The starting design is an 81-residue minibinder set against a cupin domain-containing protein from Actinomycetes. It docks through helices 3 and 4 and the loop between them.

Target: MATRRVVTGLGHDGTARVVSDGPAPHVLTDERAPGYETVQLWATDDVPAVPCDGTDPTGPGQAFFPRPRGSRFFVSVFPAGMGTAPPDGSASPERIHSHVTRTVDYGIVLHGELTLVLDSGDEVTLRAGDTVVQNGTMHGWRNSSGAPATIAFVVLGAEEAAP

Starting binder: KLFSRSEAEAIIAEAGLPPELEEMLLKRIEEVAAEKGDLFTIWELQDIMNEVSAEYAAENGIQPDPSDHFEFFYLLSRAQR

A model of the two together, with the target as the first chain:
Amino acid sequence: MATRRVVTGLGHDGTARVVSDGPAPHVLTDERAPGYETVQLWATDDVPAVPCDGTDPTGPGQAFFPRPRGSRFFVSVFPAGMGTAPPDGSASPERIHSHVTRTVDYGIVLHGELTLVLDSGDEVTLRAGDTVVQNGTMHGWRNSSGAPATIAFVVLGAEEAAP
Amino acid sequence: KLFSRSEAEAIIAEAGLPPELEEMLLKRIEEVAAEKGDLFTIWELQDIMNEVSAEYAAENGIQPDPSDHFEFFYLLSRAQR
């Protein structure tokens, strides 16, 4: 089922309120990876001002990755076998796609297991409750298990390190 | 590594993007090159893709497709290695 999102904000009378409580309304899917989902939870595009009224920044037109000093908070669902070769040998696993982004990523596996694959050849299998920090390095994700896996990410937009 | 405009355009063509998104990206690359020159960092290209895909999605009443970003970013990262 969809991820429950609870959002707080200031009411017009200056008191704290639950301004939204329910399934996160914006879920991204991927035609090229059936079963993959990204459940958008929150976003900022610069240093946020607080307190705020809790107006939902997620949805159509929002850029997928944050700008420097911005953030994205989301849950990704990796279907069983994503990033692995199909049994018939037809696979082109490049759709899983090692990449680098100008971000610091905090991740917490919520369900199942995922393997983090680094360009050094290092691999780390993470299970529910395990945490990971990605410091802007080349990486990819593989779900070699027989079940879907979910991981929550907080992705912080970064600047390029000084020379 | 800096990417030439022609390298960026070749990667855009390889990414298999929706035709309208591809056209928007090519136009934006041309516009940015006219302002700052024909060499791009991976970060500039990723920022351009990130912005253009959001505009494309908004114009069509949809959300950005994660696969479009990951395919493009993969090809850039591969070329940088």

On helix 3, binder W43 lies against target V100, T101, R102 and E160, and binder D47 forms a salt bridge with R102. The connecting loop passes target H26, L28 and D30. On helix 4, binder H69, F70 and F73 gather around target F64 and F65.

Every structure and effect described here comes from a prediction model, and no binding was measured. Substitutions are always in the binder. Each mutant is built from, and compared with, the reference, the best design so far.

## Mutant 1

Problem: Is the predicted effect of D65N on affinity enhancing, neutral or detrimental?

Solution: Enhancing. In the binder's loop, D65 puts a negative charge near target D30. The similarly sized but neutral N65 only brushes target T29, D30 and E31, while binder F70 gains contact with target F65. Relief of charge repulsion is the likely benefit. D65N enters the reference.

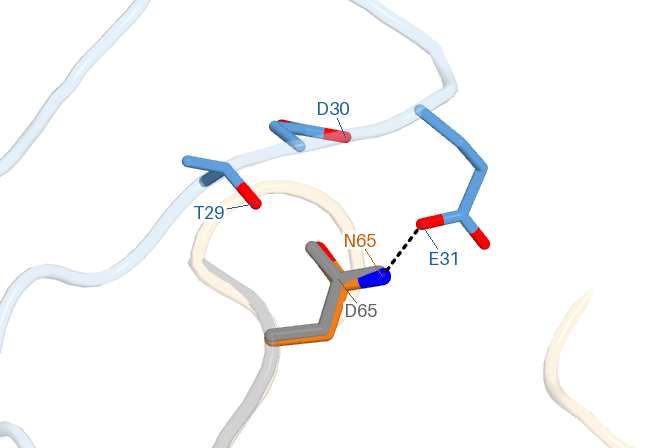
D65N beside target T29, D30 and E31, with the old side chain gray, the new one orange and target residues blue. In every panel, a dashed line is a polar contact in that particular model; only those that persist from model to model count as bonds in the text.

## Mutant 2

Problem: Which way does predicted affinity move with E51D, A58D and Y74F?

Solution: It stays about level. On helix 3, D51 gains a salt bridge with target R67, and D58 rests on target G61. On helix 4, F74 keeps tyrosine's contact with target H97 and adds target S98. The extra contacts bring no net gain, and the reference stands.

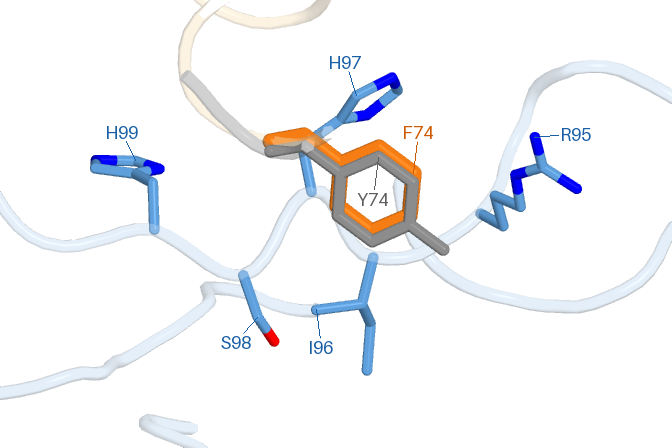
Y74F with target R95, I96, H97, S98 and H99.

## Mutant 3

Problem: With I42R, E51K and I62V, is the binder predicted to be worse than the reference?

Solution: No, about the same. On helix 3, R42 packs against target V100, which isoleucine only grazed, and position 51 has no steady partner with either charge. Loop position 62 remains peripheral. Binder S77 loses its hydrogen bond to the target V100 backbone. Nothing is carried forward.

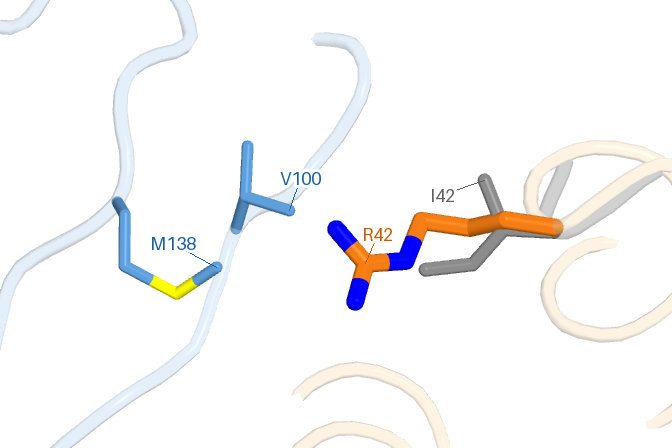
I42R near target V100 and M138.

## Mutant 4

Problem: Classify the predicted effect of W43I, E51Q and S77D.

Solution: Detrimental, so the reference stays. W43 spans target V100, T101, R102 and E160 and hydrogen-bonds to E160, whereas I43 reaches only R102. On helix 4, D77 still touches target M138 but loses serine's bond to the target V100 backbone. Q51 finds no steady partner. Losing the broad ring is a plausible cause, though it is not tested alone.

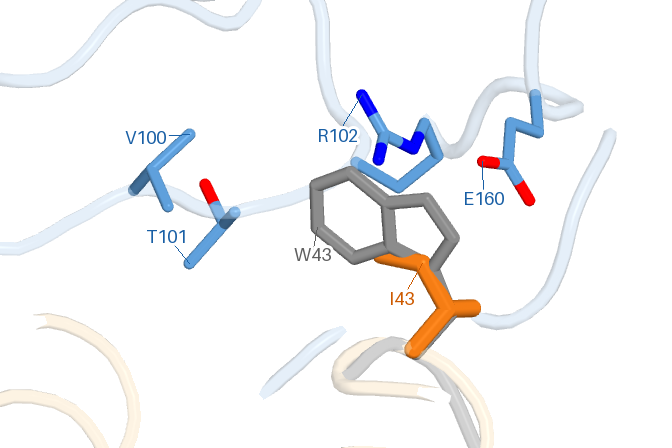
W43I against target V100, T101, R102 and E160.

## Mutant 5

Problem: Where do W43F, Q63L and N65Y take the predicted affinity?

Solution: Essentially nowhere. F43 covers the same target residues as tryptophan without the hydrogen bond, suggesting that aromatic coverage matters more than that bond. L63 gives up a hydrogen bond to target Q40 and spreads over target H26, V27, L28, G59 and P60. Y65, like asparagine, only skims the target. The reference is unchanged.

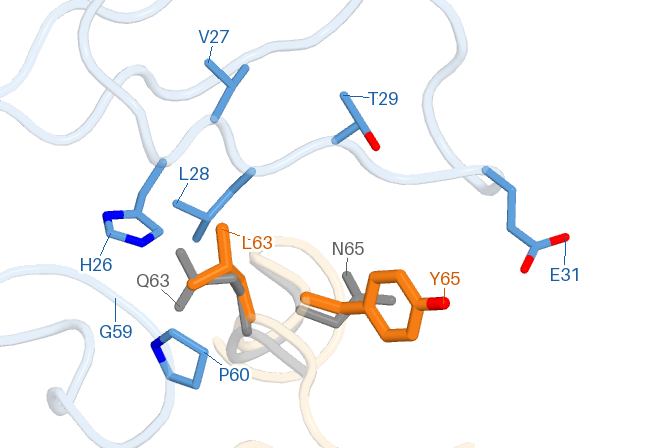
Q63L and N65Y among target H26, V27, L28, T29, E31, G59 and P60.

## Mutant 6

Problem: Is the binder expected to bind worse after A58E?

Solution: No, much the same. The longer helix 3 side chain packs against target G61, which alanine scarcely reaches, but glycine offers its charge no partner. A58 stays.

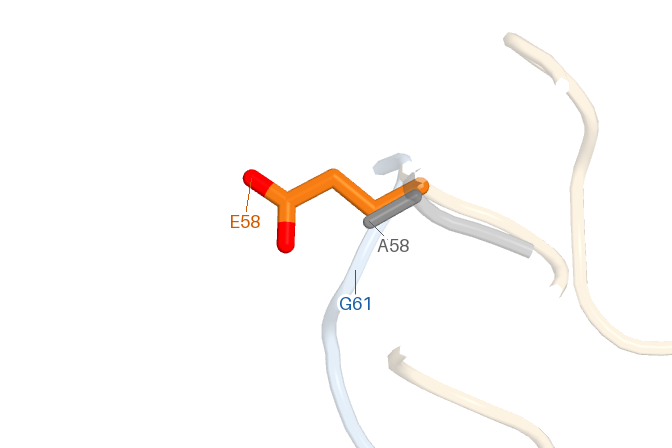
A58E next to target G61.

## Mutant 7

Problem: Is Q63A predicted to be enhancing, neutral or detrimental?

Solution: Enhancing. In the reference, loop residue Q63 packs on target L28 and hydrogen-bonds to target Q40, while A63 merely grazes target L28 and P60. The contacts do not explain the gain. Q63A is carried forward.

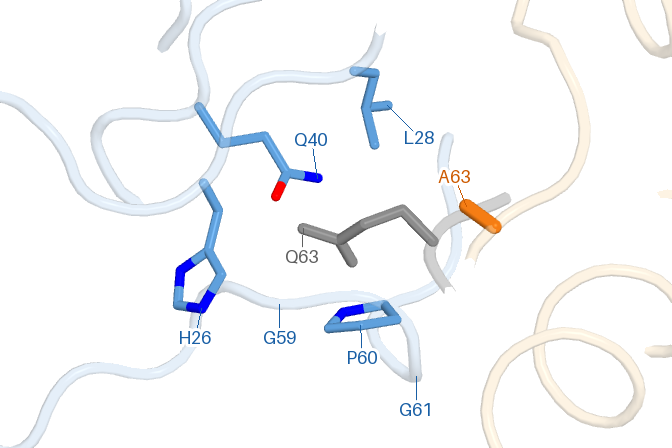
Q63A with target H26, L28, Q40, G59, P60 and G61.

## Mutant 8

Problem: In which direction does predicted affinity move with L17V, S67A and S77A?

Solution: Downward. S67, early in helix 4, hydrogen-bonds to target D30 through both side chain and backbone and touches target R32. A67 only packs on D30, although binder N65 gains a bond to it. Loop residue V17 loses leucine's faint contact with target R32, and A77 still touches target M138. Weaker anchoring around D30 and R32 may be responsible. The reference holds.

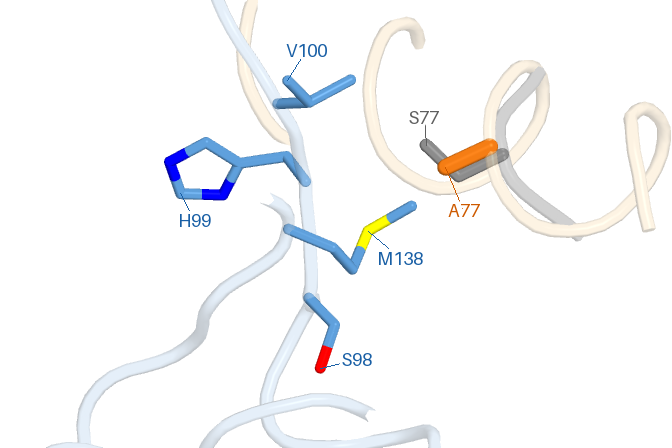
S77A near target S98, H99, V100 and M138.

## Mutant 9

Problem: Do N50S, A54S and N65R make a worse predicted binder?

Solution: No, a comparable one. On helix 3, S50 loses asparagine's hydrogen bonds to the backbone of target F64 and F65, while S54 gains bonds to the backbone of target G61 and A63. R65 forms a salt bridge with target E31 but approaches the like charge of target R32. Gains and losses may cancel, and none of the three is kept.

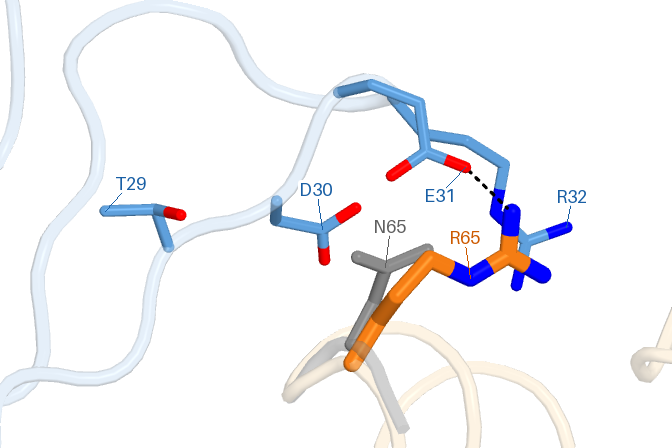
N65R beside target T29, D30, E31 and R32.

## Mutant 10

Problem: How would you classify the predicted effect of D47T, A63G and Y74H?

Solution: Detrimental. Neutral T47 cannot keep aspartate's salt bridge with target R102. G63 makes the same faint contacts as alanine but may loosen the loop. H74 stays on target H97 and gains a hydrogen bond to the target S98 backbone. The lost salt bridge is a reasonable suspect, though not isolated. The reference remains.

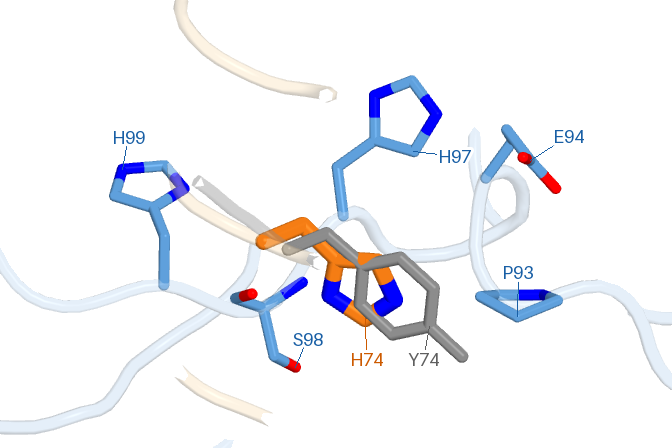
Y74H with target P93, E94, H97, S98 and H99.

## Mutant 11

Problem: Which way do N65A, P66T and E71D shift predicted affinity?

Solution: Downward. A65 loses the hydrogen bond that asparagine makes to the target E31 backbone in this reference. P66, at the start of helix 4, nestles among target L28, D30, Y36 and F64, but T66 keeps only the last two. D71 exchanges a hydrogen bond with target H97 for a salt bridge with target R32. Poorer packing at the helix start may contribute. The mutant is dropped.

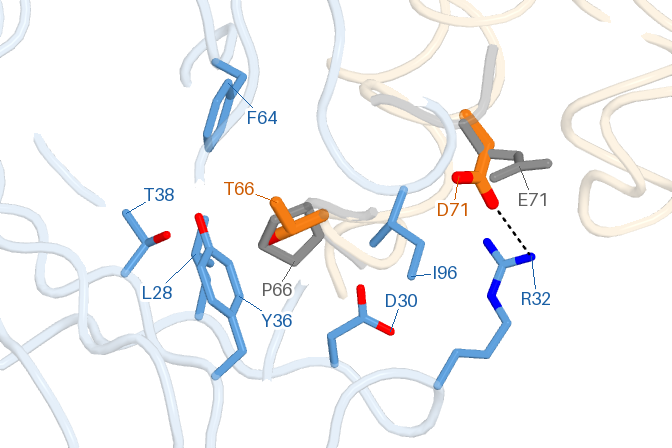
P66T and E71D among target L28, D30, R32, Y36, T38, F64 and I96.

## Mutant 12

Problem: After A15Q, S67N and Y74L, is predicted binding worse than the reference's?

Solution: Yes, far worse. On helix 1, Q15 loses alanine's backbone hydrogen bond to target R32. N67 still hydrogen-bonds to target D30, but loses the backbone bond and the R32 contact. L74 keeps target H97 and lets go of target S98. As in mutant 8, a weaker hold around R32 may matter, but no single substitution can be blamed. The reference stands.

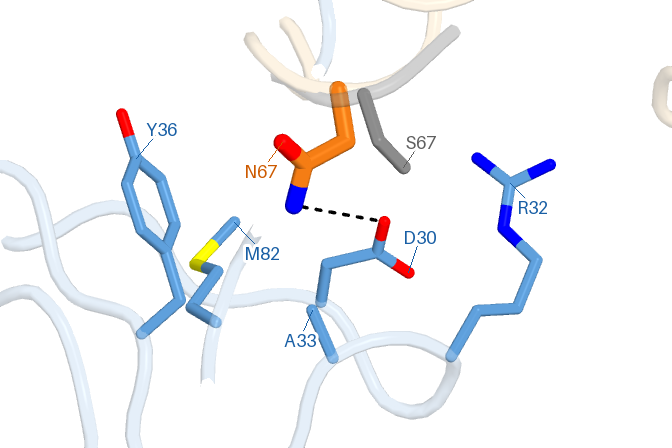
S67N near target D30, R32, A33, Y36 and M82.

## Mutant 13

Problem: Are A63E, P64Q and Y74S together predicted to be enhancing, neutral or detrimental?

Solution: Enhancing. E63 packs on target H26 and L28 and hydrogen-bonds to H26. Q64 bonds to the backbone of target P60 and Q62, where proline had no steady contact. S74 stays against target H97 and bonds to the target S98 backbone. The loop's new polar contacts may outweigh the backbone bonds lost from binder A15 and S67, but credit cannot be divided. All three enter the reference.

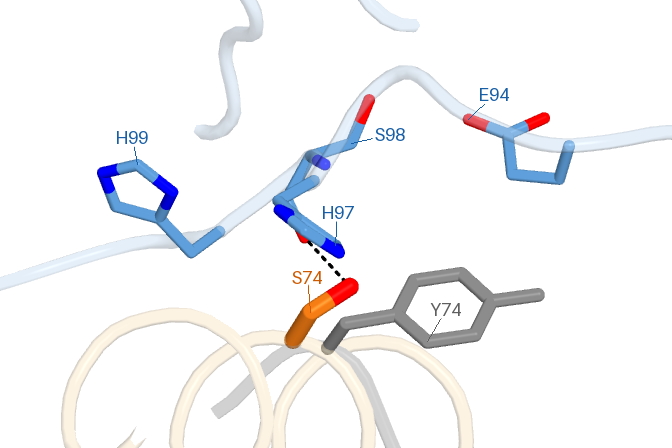
Y74S with target E94, H97, S98 and H99.

## Mutant 14

Problem: What does F70Y do to the predicted affinity?

Solution: It leaves it about where it was. Either ring on helix 4 packs against target F64, F65 and H99, and the added hydroxyl makes no new bond. F70 stays.

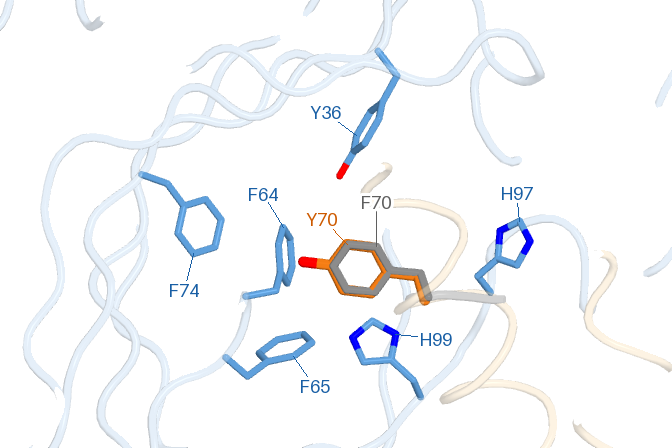
F70Y among target Y36, F64, F65, F74, H97 and H99.

## Mutant 15

Problem: Made on the current reference, is A58E expected to weaken binding?

Solution: No, it binds about the same in the model. E58 again rests on target G61, which alanine only brushes. Elsewhere, binder F70 reaches target H97 and binder E71 pairs with target R95, without net benefit. The substitution is not kept.

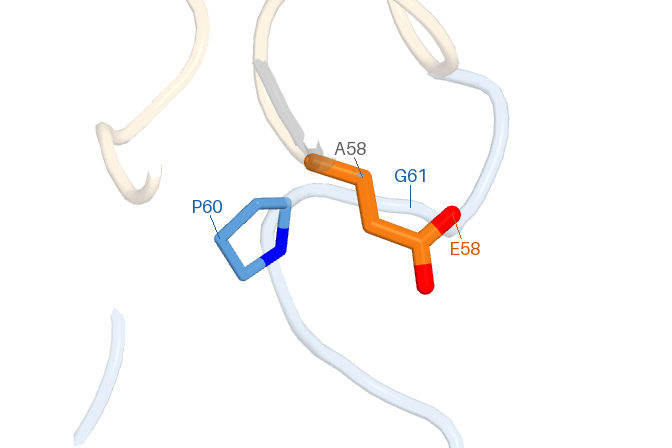
A58E beside target P60 and G61.

## Mutant 16

Problem: Classify the predicted effect of E71T on affinity.

Solution: Neutral. Glutamate on helix 4 hydrogen-bonds to target H97, which the shorter threonine hardly reaches. That bond appears dispensable, and the reference is unchanged.

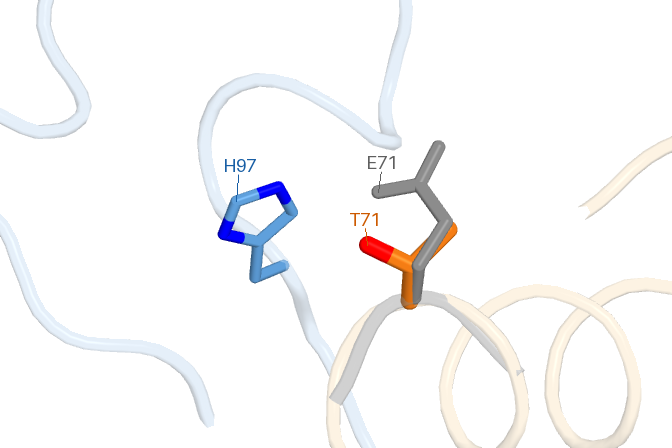
E71T next to target H97.

## What this target wants

The best design is mutant 13, which carries Q63E, P64Q, D65N and Y74S relative to the start. It is predicted to bind far better than the starting design, with a confidently modelled interface.

Final binder: KLFSRSEAEAIIAEAGLPPELEEMLLKRIEEVAAEKGDLFTIWELQDIMNEVSAEYAAENGIEQNPSDHFEFFSLLSRAQR

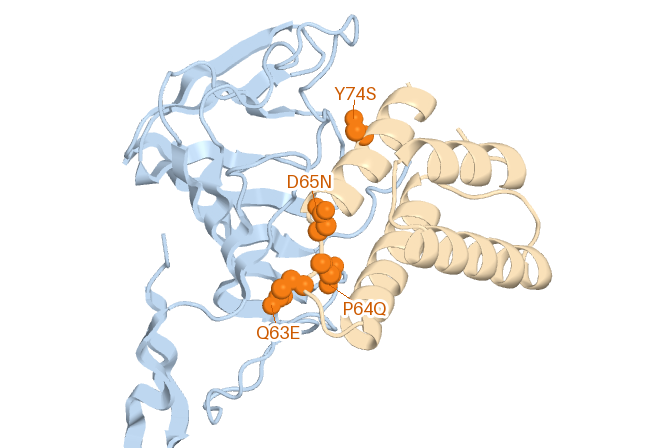
The whole final complex, with the target pale blue, the binder pale orange and side chains that differ from the start as orange spheres.

On helix 3, the predictions favor an aromatic ring at 43 over target V100 to R102, and an acid at 47 facing target R102. On helix 4, they favor P66 against target L28, Y36 and F64, a small hydroxyl at 67 for target D30, and a ring at 70 against target F64, F65 and H99. Binder H69 and F73 complete that aromatic cluster, and D68 pairs with target R32, though these three are never varied.

In the loop, the predictions favor a neutral amide at 65, and the polar pair E63 and Q64 in combination with S74 on helix 4. Positions 51, 58 and 71 appear to offer little.

The clearest thing to avoid is a negative charge at 65, beside target D30. Mutants that remove the ring at 43 or the acid at 47, or replace P66, S67 or S77, also fare worse in the model, though always alongside other substitutions. Added contacts alone do not reliably improve predicted binding.